The Tyrosine on the Loop: Reading a Binder Interface One Mutation at a Time

A tyrosine on a surface loop gives this target site much of its character: a broad aromatic ring with a hydroxyl group at its tip, set among greasy and positively charged neighbors. The target is the putative ABC transporter ATP-binding protein YxlF from Alphaproteobacteria, and the binder is a 70-residue minibinder. Every structure and every outcome here comes from computation; nothing has been tested at the bench.

Target sequence: MTISAMYAAPSDALIQRDHAPAISASNVSKRYGPVSALEGLTLDVHAGEVFGLLGPNGSGKTTFMRLLAGYLLPSAGRLMVAGHDVVGDSIAVRRHIGYVPEAAPLYRQMRVGEFLAFMARLRGVPERDVKGAVERIVDRLALSAVADKPTRALSKGYRQRTALAQALVHDPDILILDEPTNGLDPRQIIEMRQLIRSLAGRHTVLISSHILSEVEKTCDRVAVLLNGRLLGVRAMADTPDLEAWFLSLT
Starting binder sequence: QERFFAAIWDALIEAFRLFDERGVPLSDIDLDVYIDPDDNDAYIRFTTETHVVTISVKNGRVSVRISDIN

Predicted starting complex, target first:
């Protein structure tokens, strides 16, 4: 086997026909004893898009996101992220995913800069690159004023920006945001939407929401979840009335 | 160095999966981290209302312990 053969680009026809999704879920189920949190979920998310997972609280959105992050084991089915099996390839996957859970645990003893460096290392950023990665994200999210403060002492706004910074510090292919606008005032919601849109393309962004208008304004495609089951998937461009479509499925 | 943080990653994932098996909501977890890079030691403690999970990384060896608070 030669190095040239290992570097041979696929033909244009193969690239066009074999476009791998950023996220691929195949018949994914998650059970907690007799309760089924997800049942047979099959879903693809395309590279570079903002994809919305819409449904009421308890519909399975957070369970699916935690499965993608590798925090849970599926009861059945298979999850692929950036071409890696999230269960079998957990170490390889960690650098490709940034995750902001709805209620992120903060490392209360660490200062913001230390926390971001820890997360960069944890996600596989080479040591020679950690300082630069932290400095870049501190600048980008306007965290310079709090970089030396313990994370436990942060205001709500700084805690949110720190949670985003930890998910972005390693420059992931895929960013997973669980209820990213929940609890925000109207100005903060607009800023979050603008940030999410600015990340699309370079990143694939998966968001969850129970609020139709936030999905409508932010996402390129949407999936509707109810009682752990996927009810439908649509492009937003093909969905002039998201509320009518949502009601037709529920 | 990369091995050290990869081991911490594996331990963190194991801890989240243990909490999941015990029915502890991941949103209820407080996390304390102490890392000594000179000695390649780490102590990571996850605390909930009902459980404590302690991850110890020492001399390249990782141990995970879960205990009830009661």

That tyrosine is target Y107. Around it the site offers Y71 and Y32, the hydrophobic F118 and L122, and the arginines R94 and R121. The binder meets them with its first helix, including F5, W9, L12, I13, F16 and R17, and with its first strand, including L31, V33 and I35. Each variant below is compared with the running best, which at first is the starting design.

Variant 1. How does predicted binding shift, if at all, with F16V? Binder F16, on the first helix, lies against target Y71.
Result: It is predicted to shift downward. V16 has no reliably predicted position at the interface. Valine is smaller and not aromatic, so it probably offers Y71 a poorer partner. F16 stays.

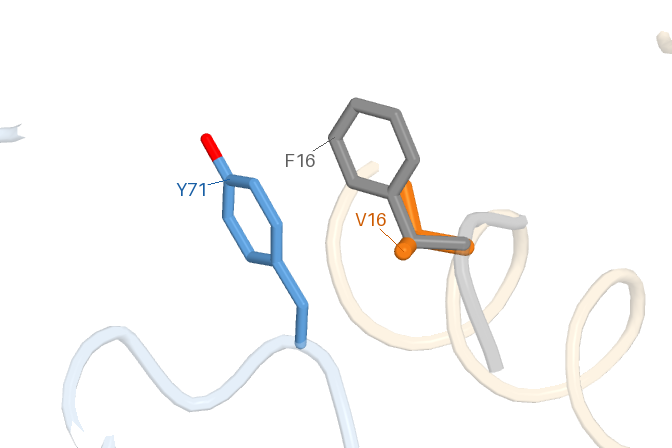
F16V beside target Y71, with the old side chain gray, the new one orange and the target blue. Dashes in these pictures mark polar contacts in a single prediction; a bond that most other predictions lack is treated as absent in the text.

Variant 2. Claim: the R17L variant and the running best are predicted to bind about equally. True or false? Binder R17 uses its side chain to hydrogen-bond the backbone of target G70, and it also touches L73.
Result: False; the variant is predicted to bind worse. L17 isn't placed with confidence. Leucine's side chain cannot hydrogen-bond, which likely explains at least part of the loss. R17 stays.

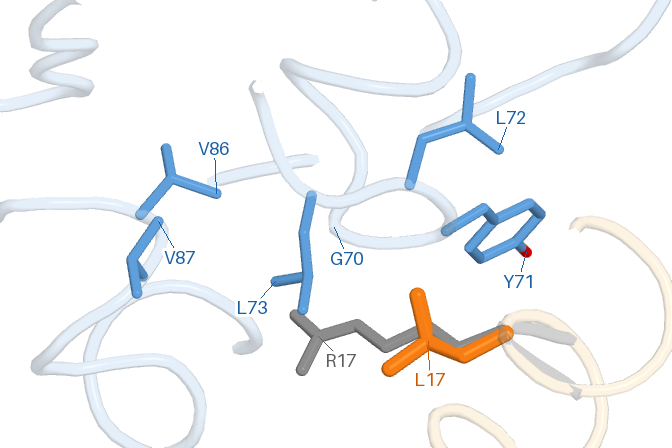
R17L near target G70, Y71, L72 and L73.

Variant 3. How does I13L change predicted binding? Binder I13, on the helix, contacts target G70 and Y71.
Result: It boosts predicted binding. L13 keeps both contacts, while W9 elsewhere loses its hydrogen bond to S90 and its contact with I91. The two side chains match in size and polarity, so the listed contacts don't explain the gain. I13L is carried forward.

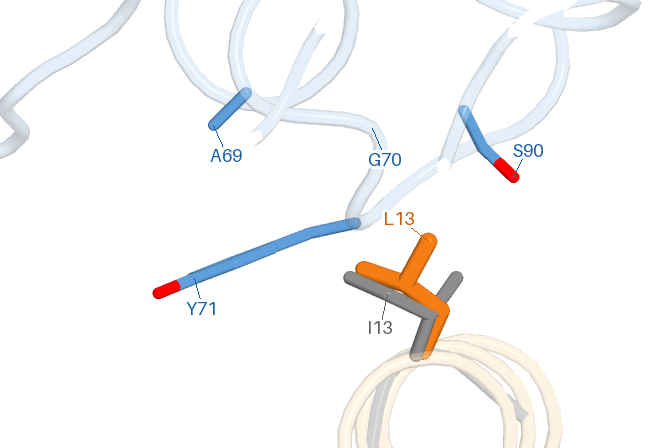
I13L near target A69, G70, Y71 and S90.

Variant 4. How does predicted binding shift, if at all, with F5M + L31A + V33L? Binder F5 touches target F118, R121 and L122; on the strand, L31 touches Y107, and V33 touches M110 and F118.
Result: It is predicted to shift downward. M5 loses F118, A31 still reaches Y107, and L33 adds Y107. W9 regains I91 and L26 meets Y71, yet the sum is worse. The smaller side chain at 31 and the lost aromatic ring at 5 may both contribute, but the three mutations can't be separated. None is kept.

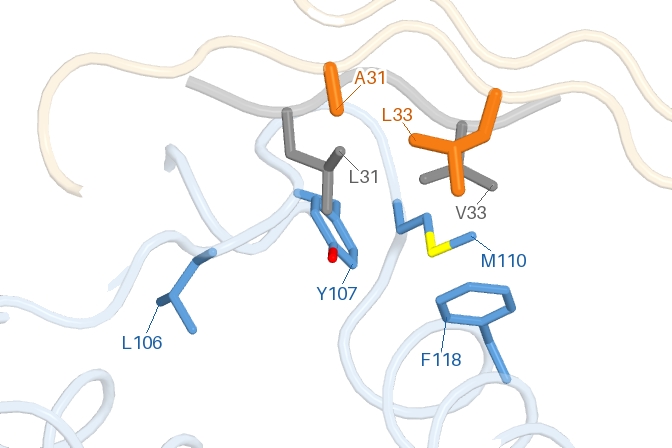
L31A and V33L around target L106, Y107, M110 and F118.

Variant 5. Claim: the D32G variant is predicted to bind about as well as the running best. True or false? Binder D32, on the strand, makes only slight contact with target Q109.
Result: False; the variant is predicted to bind far worse. G32 has no dependable placement. So slight a contact doesn't account for so large a loss, and the cause stays open. D32 stays.

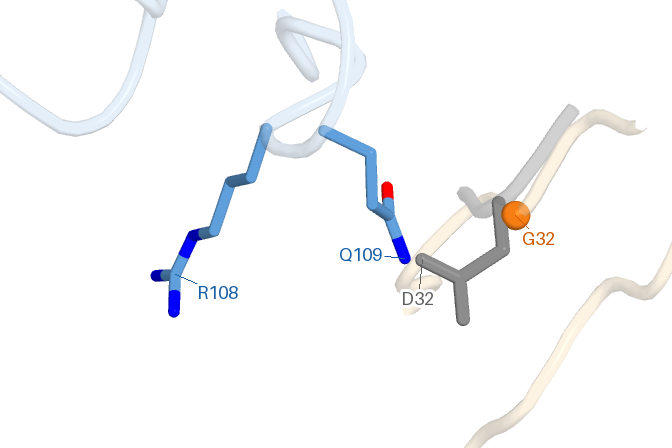
D32G near target R108 and Q109.

Variant 6. What does A6Y do to predicted binding? Binder A6 is a small helix residue resting on target I91.
Result: It erodes predicted binding severely. Y6 can't be placed with confidence. Tyrosine is far larger than alanine, so crowding is a plausible reason. A6 stays.

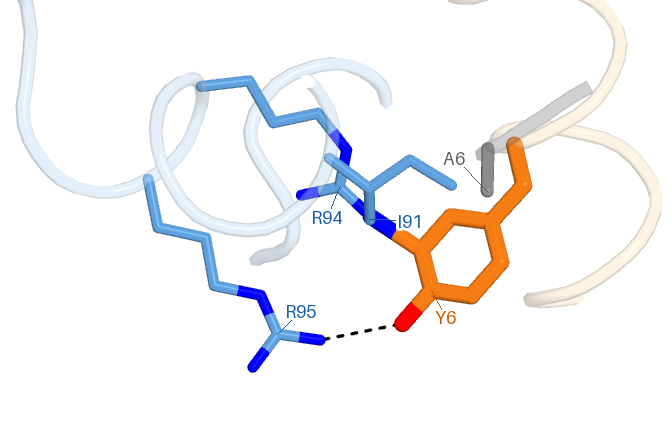
A6Y near target I91, R94 and R95.

Variant 7. How does predicted binding shift, if at all, with A6E + L13I + D32N? In the running best, binder A6 touches target I91, L13 touches G70 and Y71, and D32 slightly touches Q109.
Result: It is predicted to shift downward. E6 keeps I91, N32 keeps its slight contact, and I13 holds Y71 but not G70, while W9 regains I91. The loss agrees with the earlier preference for leucine at 13, though the other two mutations could share the blame. All three are dropped.

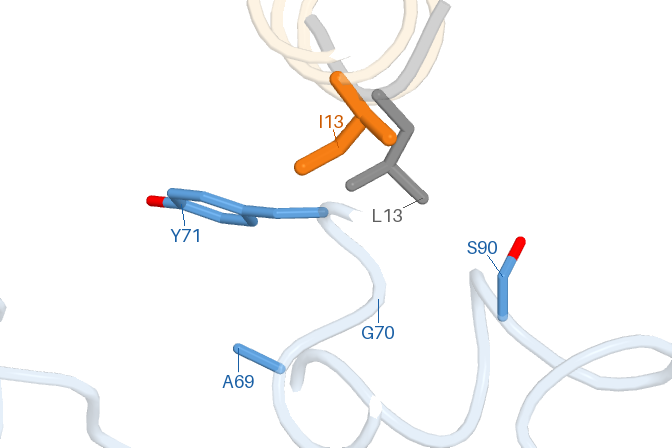
L13I near target A69, G70, Y71 and S90.

Variant 8. Claim: the L31I variant and the running best are predicted to bind about equally. True or false? Binder L31, on the strand, touches target Y107.
Result: False; the variant is predicted to bind far better. I31 touches both P105 and Y107, and its backbone now hydrogen-bonds with the backbones of L106 and R108. F16 also gains P105, L26 gains Y71 and S27 gains A103, though D20 loses its salt bridge with K30. Size and polarity barely change, so the gain probably comes from the strand's closer engagement with the loop. L31I is carried forward.

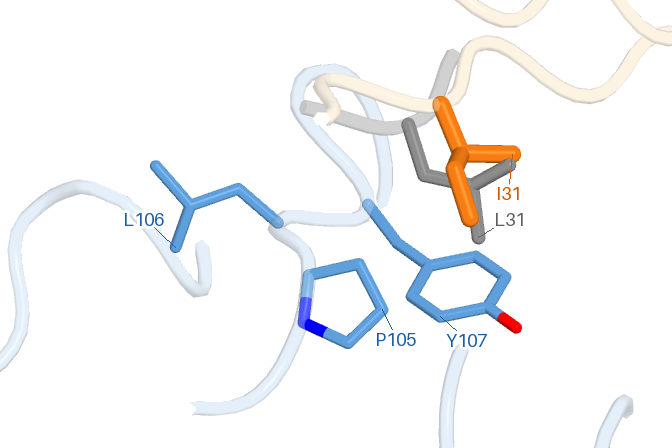
L31I beside target P105, L106 and Y107.

Variant 9. How does A6I + F16K + I31M change predicted binding? Binder A6 touches target I91; F16 touches Y71 and P105; I31 touches P105 and Y107 and has backbone hydrogen bonds with L106 and R108.
Result: It erodes predicted binding severely. I6 keeps I91, but K16 loses P105 and M31 retains only a slight contact with L106. D10 loses S90 and I91, and L13 loses G70; W9 gaining L122 and D20 regaining K30 don't compensate. The lost loop contacts probably matter, but no single mutation can be blamed. None is kept.

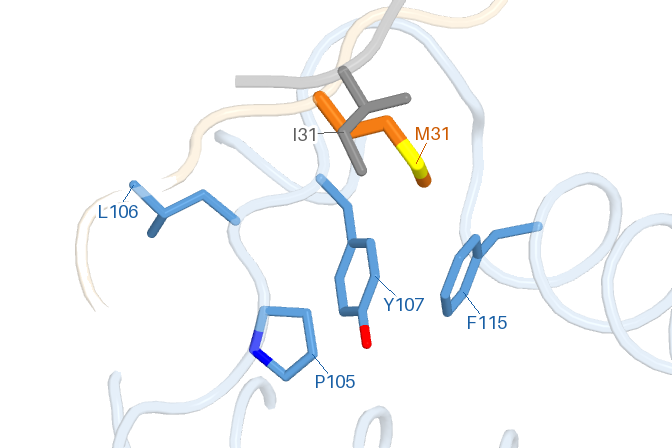
I31M near target P105, L106, Y107 and F115.

Variant 10. How does predicted binding shift, if at all, with W9H + L12M + P37Q? Binder W9 touches target R94 and R123, L12 touches L122, and P37, on a loop, has no steady contact.
Result: It is predicted to shift upward. H9 keeps only R94, M12 touches Y107, F118 and L122, and Q37 touches R121 and hydrogen-bonds to E127. Glutamine's polar side chain can make a bond that proline's can't, which may help, but the credit can't be divided. All three are carried forward.

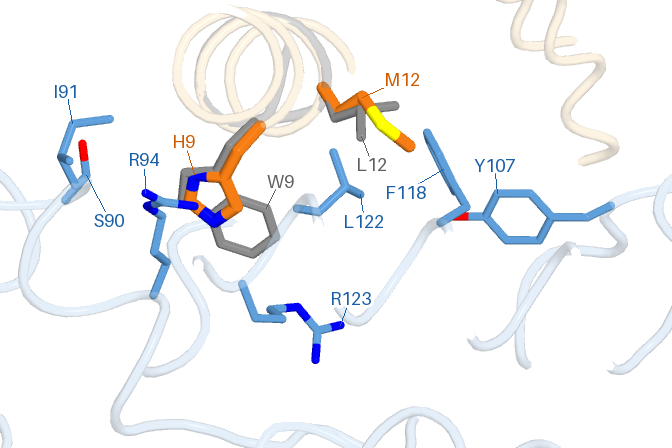
W9H and L12M among target S90, I91, R94, Y107, F118, L122 and R123.

Variant 11. Claim: the S27G variant is predicted to bind about as well as the running best. True or false? Binder S27, on a loop, has no steady target contact.
Result: True, about equally. G27 gains a backbone-to-backbone hydrogen bond with A103, without a visible predicted benefit. S27 stays.

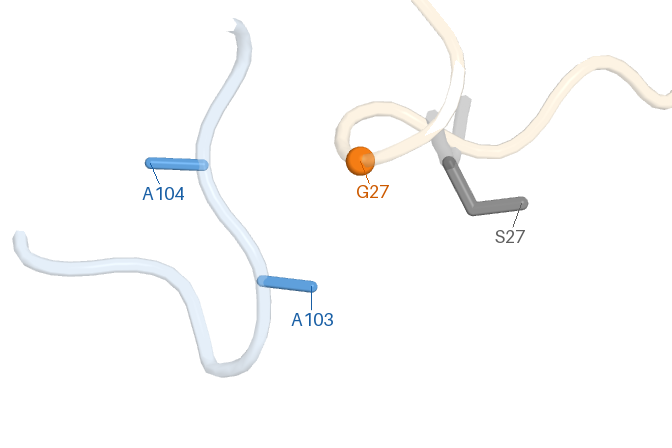
S27G near target A103 and A104.

Variant 12. What does M12P do to predicted binding? Binder M12, on the helix, touches target Y107, F118 and L122.
Result: It erodes predicted binding severely. P12 has no trustworthy position. Proline tends to disrupt helices and is less bulky than methionine, so both support and contact are probably lost. M12 stays.

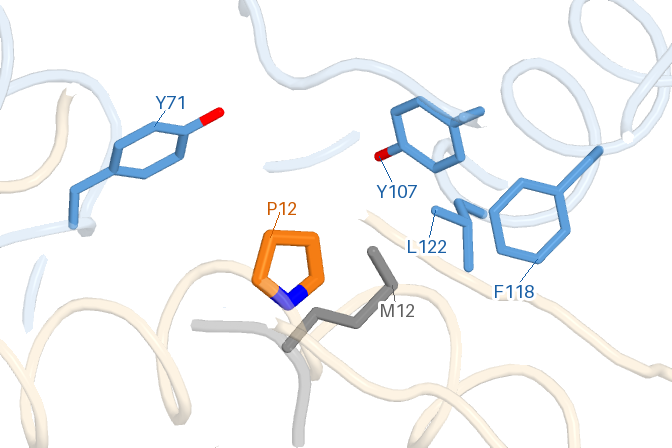
M12P, laid onto the earlier design's pose, near target Y71, Y107, F118 and L122.

Variant 13. How does predicted binding shift, if at all, with L26N + I35V + I44L? Binder L26 slightly touches target R66, I35 touches F118, and I44 slightly touches F118.
Result: It is predicted to shift far downward. The whole binder moves: N26 meets Q109, V35 meets L122 instead of F118, and L44 rests on F118. A6 loses I91, while D10 and Q37 lose their hydrogen bonds to S90 and E127. Those losses fit the outcome, but which mutation causes the move is unclear. None is kept.

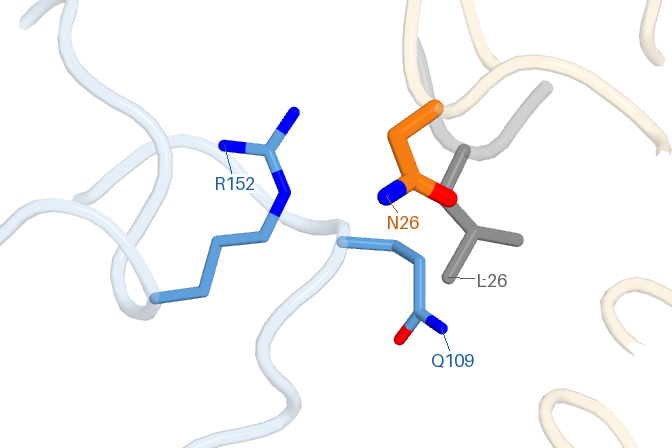
L26N near target Q109 and R152, with the old binder laid onto the new pose.

Variant 14. Claim: the E2G variant and the running best are predicted to bind about equally. True or false? Binder E2, near the start of the helix, forms a salt bridge with target R94.
Result: True, about equally. G2 has no charged side chain and only grazes R94, so this salt bridge seems to add little to the prediction. E2 stays.

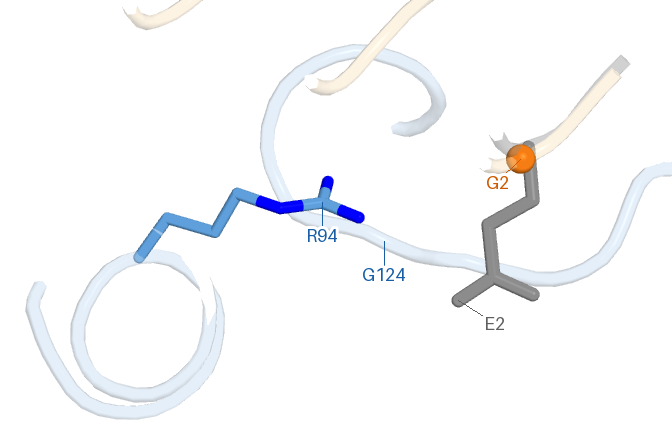
E2G near target R94 and G124.

Variant 15. How does F5P + D10S + D32F change predicted binding? Binder F5 touches target F118, R121 and L122; D10 hydrogen-bonds to S90; D32 slightly touches R108.
Result: It erodes predicted binding severely. None of the three new residues is placed reliably. Losing F5's aromatic bulk probably hurts, but the mutations can't be separated. None is kept.

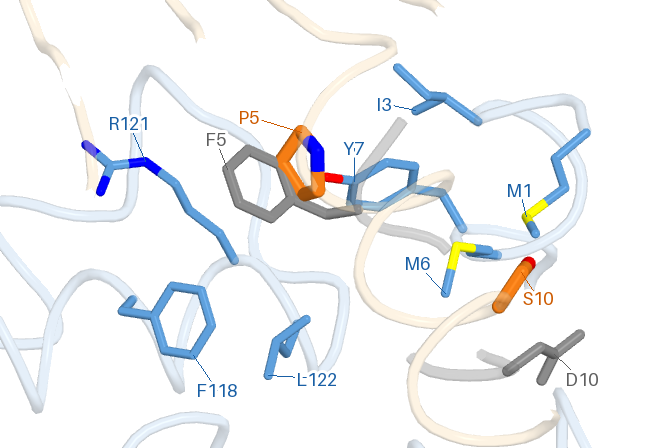
F5P and D10S near target M1, I3, M6, Y7, F118, R121 and L122.

The overall best is therefore the starting design with W9H + L12M + I13L + L31I + P37Q, predicted to bind far better than the start.

Final binder sequence: QERFFAAIHDAMLEAFRLFDERGVPLSDIDIDVYIDQDDNDAYIRFTTETHVVTISVKNGRVSVRISDIN

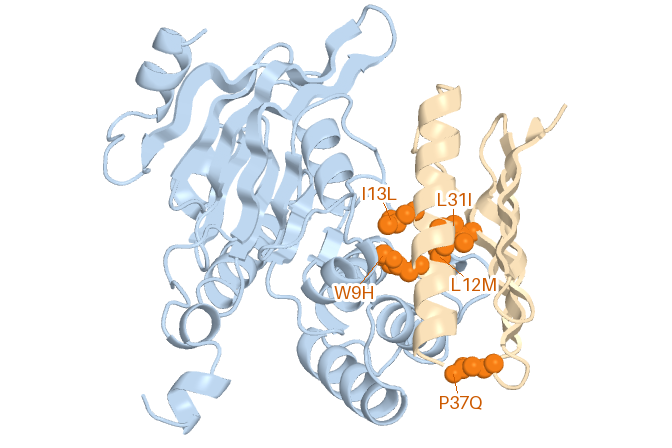
The whole final complex, target pale blue and binder pale orange, with the changed side chains as orange spheres.

What does this target want from a binder? The predictions favor a greasy helix face joined to a strand that runs along the Y107 loop. At 31, isoleucine is the clearest choice: it meets P105 and Y107 while the backbone bonds to L106 and R108. Alanine and methionine there appear only in losing combinations.

On the helix, the predictions favor leucine at 13, an aromatic ring at 16 for Y71, and arginine at 17 for the backbone of G70. Phenylalanine at 5 suits F118 and L122, though its replacements were only tried alongside other mutations. Position 6 is best kept small: tyrosine fares badly alone, while glutamate and isoleucine fail only in company. Methionine at 12, histidine at 9 and glutamine at 37 arrived together, so their separate worth is unknown.

The predictions also advise against proline at 12 and glycine at 32, where aspartate is worth keeping even though its contacts don't say why. Positions 2 and 27 look more forgiving, since glycine at either changes little.